Side-chain edits in a minibinder against a DUF1699 domain-containing protein

Target, a DUF1699 domain-containing protein from Methanococcales: MIEVRGKSPKEIIEKLENMDLKGEDEIYINTELSKDLIIYLLENTNINTIYLPPSKYKRTKEKLINALKEIGLTVKPLKVKVGRPSKNREIVAKYMDKKPWEISKITGLNLKTVEYHYYKIRNESRCKNQQ

Starting binder: PLYPELSPEAAARLRRRDHRIGRKVFARYLREPDRLESGAEFFSLLSPEEQQVLRRIAAAYGGGLASYIFDPAEPSLLQQ

Folding the sequences together gives this model.
């Protein structure tokens, strides 16, 4: 399950445009569904299940949920636990002696995910070396 | 089962094809300007294949997509 977080459906779309979603069939989105977000998912992805926070799910029109279900896009509520650290950072941290593309190949993590953690960790290391 | 006259494998293939076409059709519907006054107008702009997909979906699932696109007085366009 891919998790995408943003301040608005527009920000979610922008993040999705920069992701490789090939082979992904389930997504968690922390915002409400907008018309443009639904269009993006229908046209550009093979997603068949959308999870929303329960509060956002309750605000989604039942007619829309039923219509999407008939074309293979199920919408469900899901409460995601807050504050859990990403294990991807810990995984990437083990291979900081390698290049991001090598880490991606070894771990199976998406290259963008690896790059995010790799450069964040490297920047922290540079700050620690400053007095 | 969605298509009871077909083998399970054939029904699954047709369902996947219908979902693929249906997703494009619904995305197109969502893009239409607010001045598009009825689902009948939208339906008339679809190809014969797209129209047939909507008819099969309505027959298989009970018309949730049709209810979203059409008002209750118009769902008959999908049944012929």
């Amino acid at each position: 399950m891919i998790e995408v977080r943003g301040k608005s459906p527009k920000e979610i779309i922008e993040k999705l445009e920069n992701m490789d979603l090939k082979g992904e069939d389930e997504i968690y989105i922390n915002t409400e569904l907008s018309k443009d977000l639904i269009i993006y998912l229908l046209e550009n992805t093979n997603i068949n299940t959308i999870y929303l926070p329960p509060s956002k799910y309750k605000r989604t029109k039942e007619k829309l949920i039923n219509a999407l279900k008939e074309i293979g896009l199920t919408v469900k509520p899901l409460k995601v636990k807050v504050g859990r650290p990403s294990k991807n950072r810990e995984i990437v941290a083990k291979y900081m002696d390698k290049k991001p593309w090598e880490i991606s190949k070894i771990t199976g993590l998406n290259l963008k995910t690896v790059e995010y953690h790799y450069y964040k960790i490297r920047n922290e290391s540079r700050c620690k070396n400053q007095q | 089962p969605l298509y009871p006259e077909l083998s399970p494998e054939a029904a699954a293939r047709l369902r996947r094809r219908d979902h693929r076409i249906g997703r494009k059709v619904f995305a197109r519907y969502l893009r239409e300007p607010d001045r598009l006054e009825s689902g009948a107008e939208f339906f008339s702009l679809l190809s014969p294949e797209e129209q047939q997909v909507l008819r099969r979906i309505a027959a298989a699932y009970g018309g949730g997509l049709a209810s979203y696109i059409f008002d209750p007085a118009e769902p008959s366009l999908l049944q012929q």

All structures and effects on binding described here were computed, and none has been tested by experiment.

Candidate 1. Relative to the starting design, which served as the first reference, p.Arg23Thr made a far poorer predicted binder. Arg23, in the binder's first helix, had hydrogen-bonded to the backbone of target Leu41, Leu42, Thr45 and Ile47 while lying against Leu42 and Ile71. Threonine kept only the Leu42 contact, and binder Phe26 lost touch with that residue. The short side chain probably could not reach the backbone groups where the target's helix gives way to a loop.

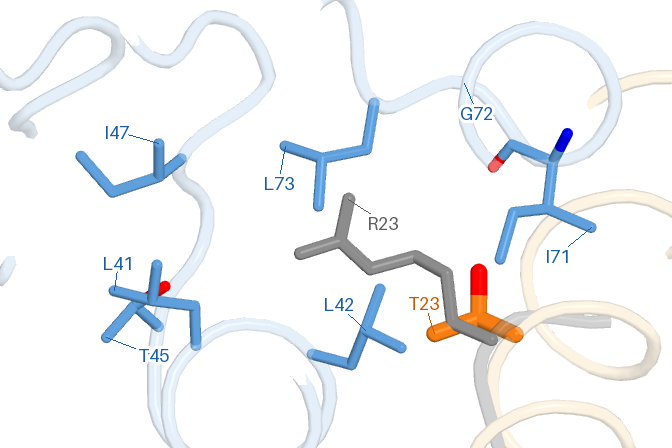
The p.Arg23Thr site with target Leu41, Leu42, Thr45, Ile47 and Ile71, showing the old side chain in gray, the new one in orange and target residues in blue. In every panel, a dashed line is a polar contact in that particular model; only those that persist from model to model count as bonds in the text.

Candidate 2. Under p.Arg23Phe/p.Gly64Ser, the modeled interaction was strongly disfavored, and the binder could not be placed reliably on the target. Phenylalanine cannot supply arginine's side-chain hydrogen bonds, while serine might have disturbed the fourth helix, where the backbone of binder Gly64 had bonded to target Glu70. Neither edit could be blamed individually.

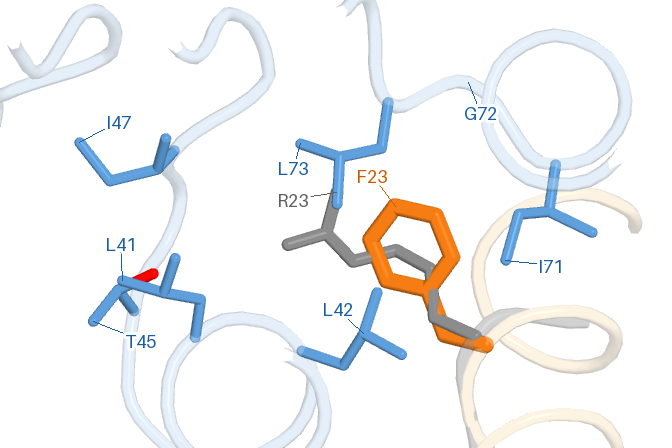
The p.Arg23Phe site with target Leu41, Leu42, Thr45, Ile47 and Ile71.

Candidate 3. With p.Leu30Val, predicted binding went down. Leu30, in the binder's first helix, had rested against target Lys35, Ile38 and Ile39, and the shorter valine no longer reached Ile38. Binder Phe26 picked up that contact, but Ala27 traded target Leu42 and Glu43 for Ile39, and Arg23 lost its bond to target Ile47. Leucine's length apparently helped to seat the helix.

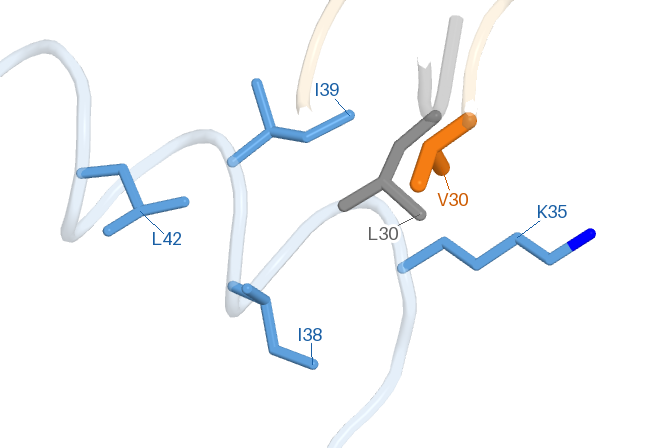
The p.Leu30Val site with target Lys35, Ile38, Ile39 and Leu42.

Candidate 4. Compared with the reference, p.Arg31Phe gave a roughly equivalent binder in the prediction. Binder Arg31, further along the same helix, had touched target Ile39 and formed a salt bridge with Glu43, whereas phenylalanine merely grazed Ile39. The ion pair seemed dispensable, perhaps because water competes well for charges at the edge of an interface.

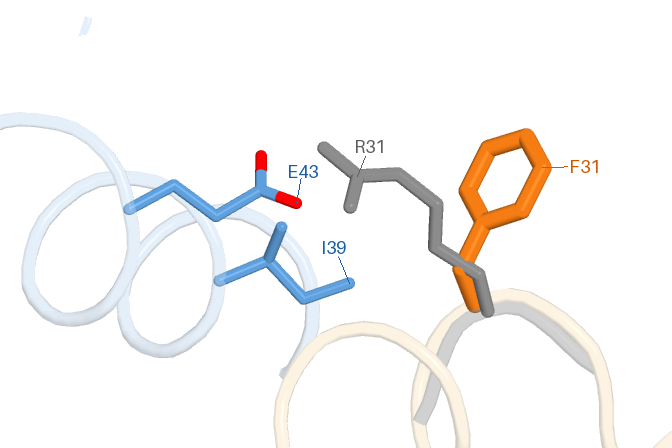
The p.Arg31Phe site with target Ile39 and Glu43.

Candidate 5. Under p.Tyr61Arg, the computed interaction was essentially unaffected. In the loop before the binder's fourth helix, arginine lay against target Glu70 as tyrosine had, without forming a salt bridge despite the opposite charges. The backbone bond from binder Ser67 to target Lys63 disappeared at no evident net cost.

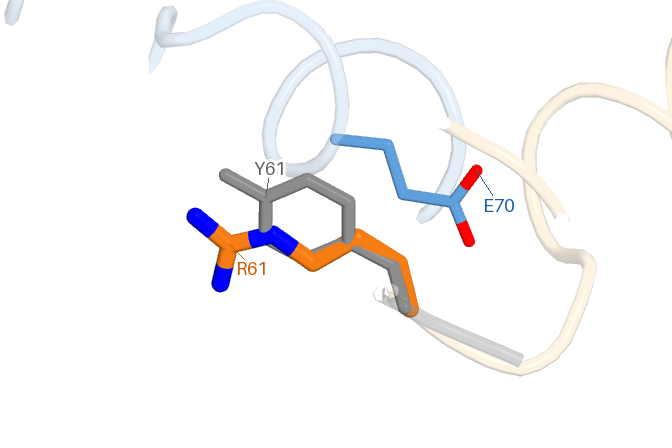
The p.Tyr61Arg site with target Glu70.

Candidate 6. When p.Leu65His was made, predicted binding fell. Leu65, in the binder's fourth helix, had nestled against target Ala67 and Glu70 and bonded to Glu70 through its backbone. Histidine held no lasting contact, and the backbone bonds from binder Gly63 and Gly64 to Glu70, and from Ser67 to target Lys63, vanished too. Binder Glu74 now touched Lys63. The polar ring seemed a poor fit where leucine had held this segment against the target.

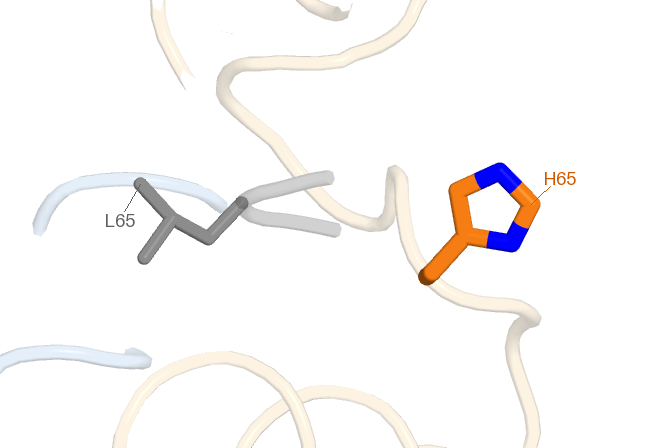
The p.Leu65His site, with the old binder laid onto the new pose and no target residue near enough to draw.

Candidate 7. Against the reference, p.His19Met was predicted to make a comparable binder. His19, in the binder's first helix, had bonded to the backbone of target Glu70 and touched Ile71 and Gly72; methionine retained only Ile71. Target Lys63 lost its bond to binder Ser67 but gained a salt bridge with binder Asp71. Either histidine's extra contacts mattered little or the new ion pair offset them. The starting design remained the reference.

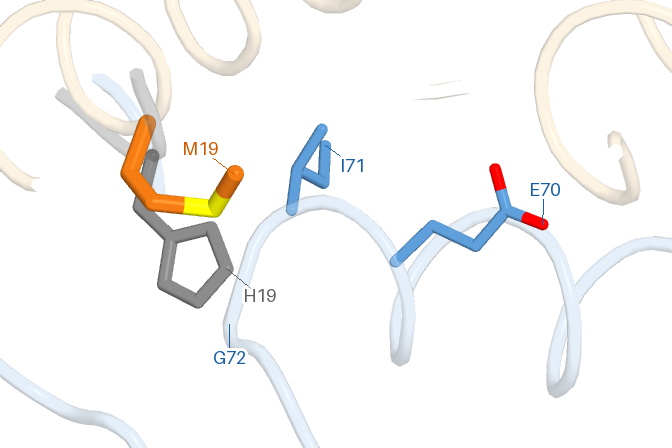
The p.His19Met site with target Glu70, Ile71 and Gly72.

Candidate 8. Under p.Ala27Lys/p.Ile57Thr, the predicted interaction was heavily disfavored. Lysine added target Ile39 to alanine's contacts with Leu42 and Glu43, and threonine, in the binder's third helix, added a hydrogen bond to target Glu70. However, binder His19 and Arg23 lost their bonds to the backbone of target Glu70 and Ile47, respectively, and binder Phe26 left Leu42. The lysine may have displaced the first helix, although the paired edits left the cause uncertain.

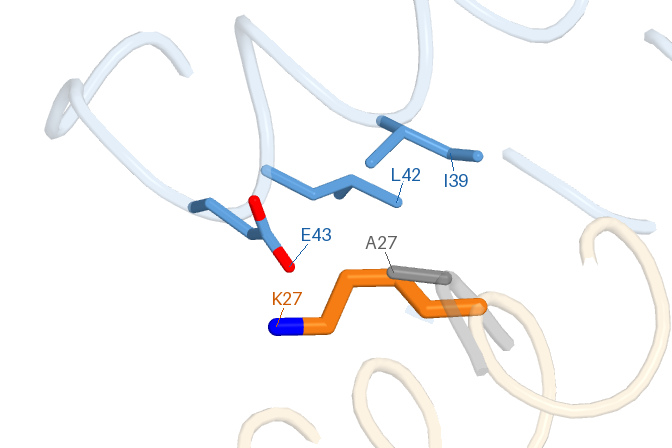
The p.Ala27Lys site with target Ile39, Leu42 and Glu43.

Candidate 9. With p.Pro33Gln, predicted binding went up. Pro33, in the binder's first helix, had made no persistent target contact, and glutamine only brushed target Lys35. Its neighbor, binder Asp34, nevertheless gained a salt bridge with that lysine. Because proline lacks a backbone amide hydrogen and constrains a helix, its removal may have let Asp34 settle into position. This candidate became the reference.

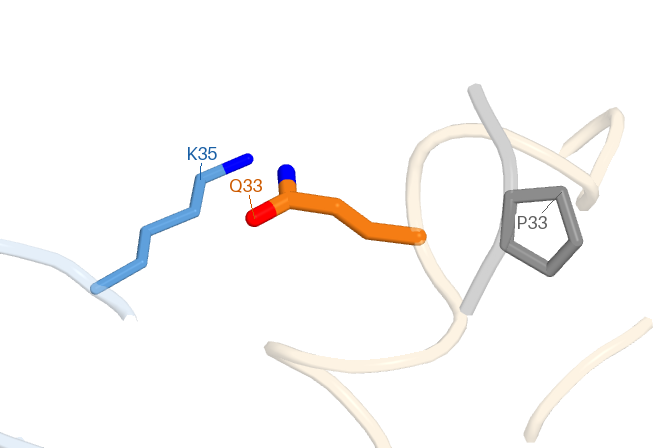
The p.Pro33Gln site with target Lys35, the old binder being laid onto the new pose.

Candidate 10. Relative to the new reference, p.Ala27Arg made a much poorer predicted binder. Arginine touched target Leu42 and Glu43 as alanine had, without forming a salt bridge. Binder Arg23 lost its bond to target Ile47 and gained bonds to the backbone of Ile71 and Gly72, while binder Phe26 parted from Leu42 and His19 from Gly72. The Ile47 and Leu42 losses echoed candidate 8, suggesting that a long, basic side chain at position 27 crowded the helix out of its seat.

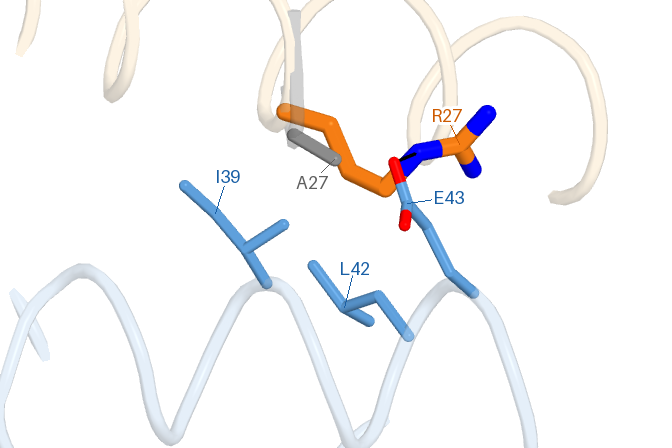
The p.Ala27Arg site with target Ile39, Leu42 and Glu43.

Candidate 11. Under p.Arg23Tyr, the modeled interaction was about as favorable as before. Tyrosine gave up arginine's bonds to target Leu41, Leu42 and Thr45, but bonded to the backbone of Ile47 and Gly72 and lay against Leu42, Ile71, Gly72 and Leu73. Binder Lys24 gained a bond to the backbone of target Glu43, while His19 lost its bond to Glu70. Unlike threonine or phenylalanine, tyrosine combines reach with a hydrogen-bonding tip, which plausibly let it stand in for arginine. The reference kept Arg23.

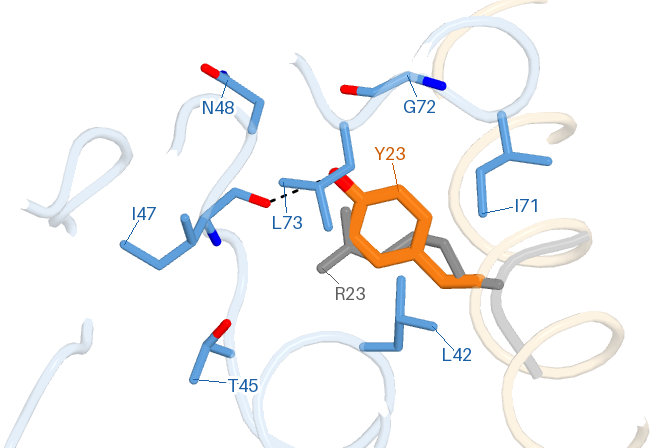
The p.Arg23Tyr site with target Leu42, Ile47, Gly72 and Leu73.

Candidate 12. When p.Pro4Ala was introduced, predicted binding rose. Neither residue made lasting contact with the target from this loop near the binder's amino terminus. The only new contact joined binder Phe26 to target Ala67, and how the edit might have produced it was unclear. The edit was carried forward alongside Gln33.

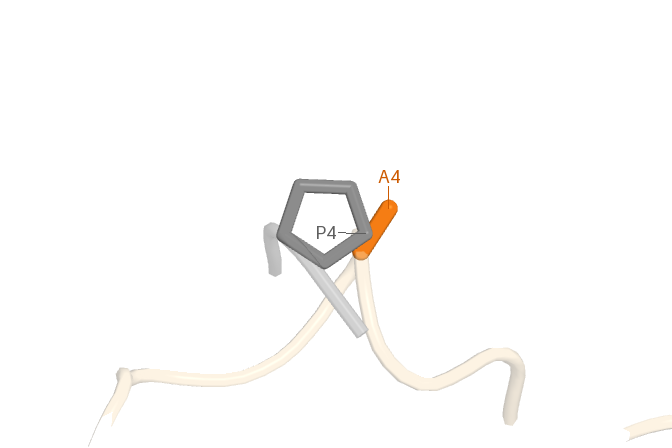
The p.Pro4Ala site, with no target residue near enough to draw.

Candidate 13. Compared with that reference, p.His19Gln/p.Pro75Met made a better predicted binder. Glutamine kept histidine's contact with target Ile71 but dropped those with Glu70 and Gly72. Position 75, in the binder's fifth helix, had no stable target contact before or after. Removing a helical proline may have helped the fold, but the contacts did not explain the gain, and neither edit was tested alone. Both entered the reference.

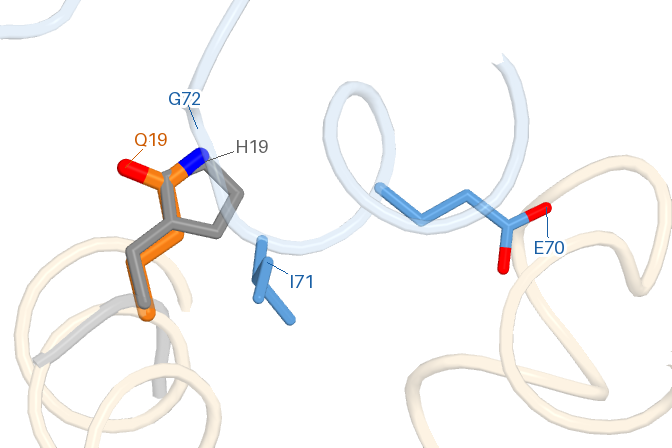
The p.His19Gln site with target Glu70, Ile71 and Gly72.

Candidate 14. Under p.Gln19Arg, the predicted interaction was largely unchanged. Arginine leaned on target Ile71 just as glutamine had, and its positive charge found no partner. The reference retained Gln19.

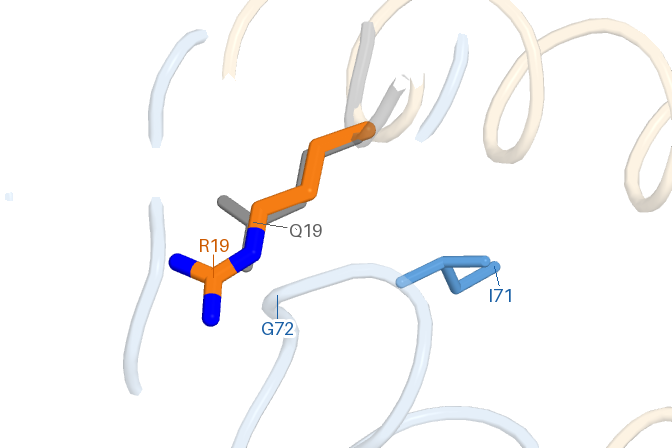
The p.Gln19Arg site with target Ile71 and Gly72.

Candidate 15. With p.Leu65Phe, computed binding declined. Phenylalanine preserved leucine's contacts with target Ala67 and Glu70, including the backbone bond, and also reached Ile71. Yet binder Arg23 lost Ile71, Phe26 lost Ala67, and Gly62 lost a backbone bond that it made to Glu70 in the reference. The larger ring apparently gained surface at its neighbors' expense. Together with histidine, it suggested that this site suited a flexible aliphatic side chain better than a flat ring.

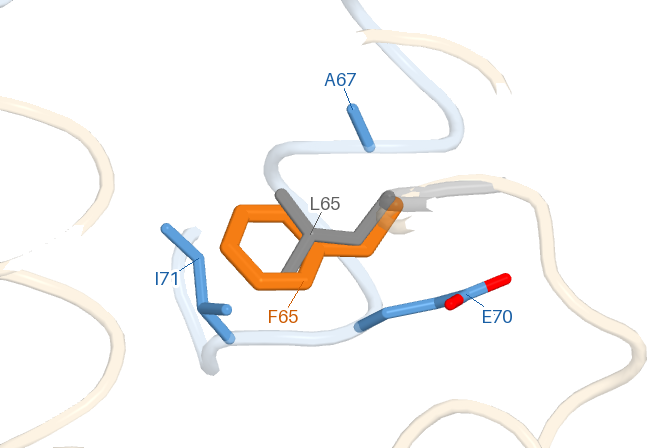
The p.Leu65Phe site with target Ala67, Glu70 and Ile71.

Candidate 16. Relative to the reference, p.Gln19Ala was predicted to give an equivalent binder. Alanine scarcely reached target Ile71, against which glutamine had rested, so that contact appeared to contribute little. The edit was not retained.

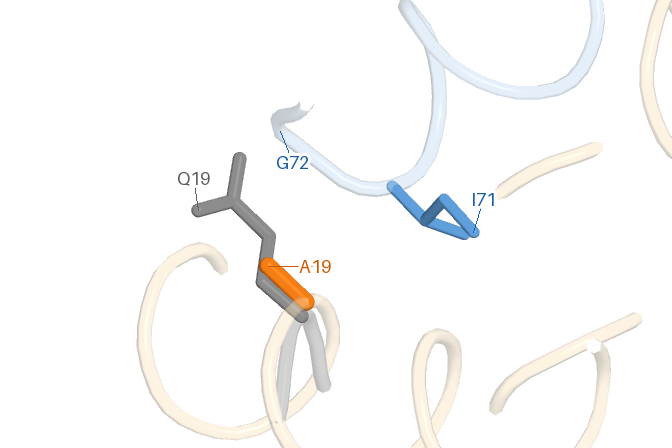
The p.Gln19Ala site with target Ile71 and Gly72.

The best design overall was candidate 13, carrying p.Pro4Ala/p.His19Gln/p.Pro33Gln/p.Pro75Met. It had a confidently modeled interface and was predicted to bind far better than the starting design.

Final binder: PLYAELSPEAAARLRRRDQRIGRKVFARYLREQDRLESGAEFFSLLSPEEQQVLRRIAAAYGGGLASYIFDPAEMSLLQQ

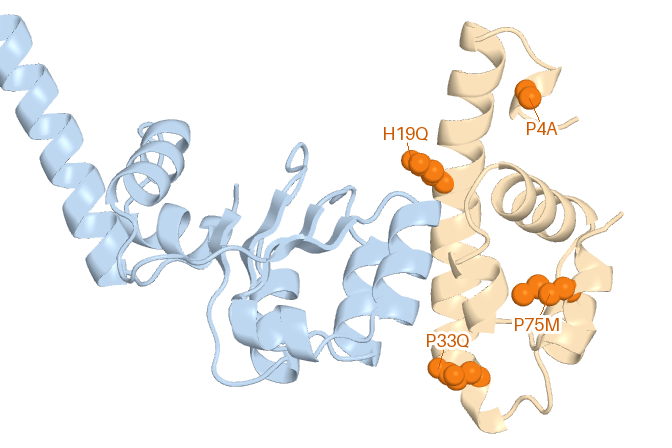
The whole final complex, with the target in pale blue, the binder in pale orange and the side chains that differ from the start as orange spheres.

The predictions favored a binder whose first helix fitted closely against the target's nonpolar surface. Position 23 needed a long side chain able to hydrogen-bond to the target backbone around Ile47, either arginine or tyrosine. Position 27 did best as a small alanine, and position 30 as a leucine reaching target Ile38. Binder Phe26, never edited, covered target Leu42, Leu64, Ala67, Leu68 and Ile71. In a second patch, leucine was preferred at position 65, beside the binder glycines 62 to 64 whose backbone held target Glu70.

Binder positions 19, 31 and 61 tolerated the substitutions tried. Every predicted gain involved replacing a proline that made no lasting target contact, with one such edit bringing binder Asp34 to target Lys35, though no common cause was established. The models argued against shortening the side chains at 23 or 30, placing a long basic residue at 27 or a ring at 65, and adding contacts that cost neighboring residues their own.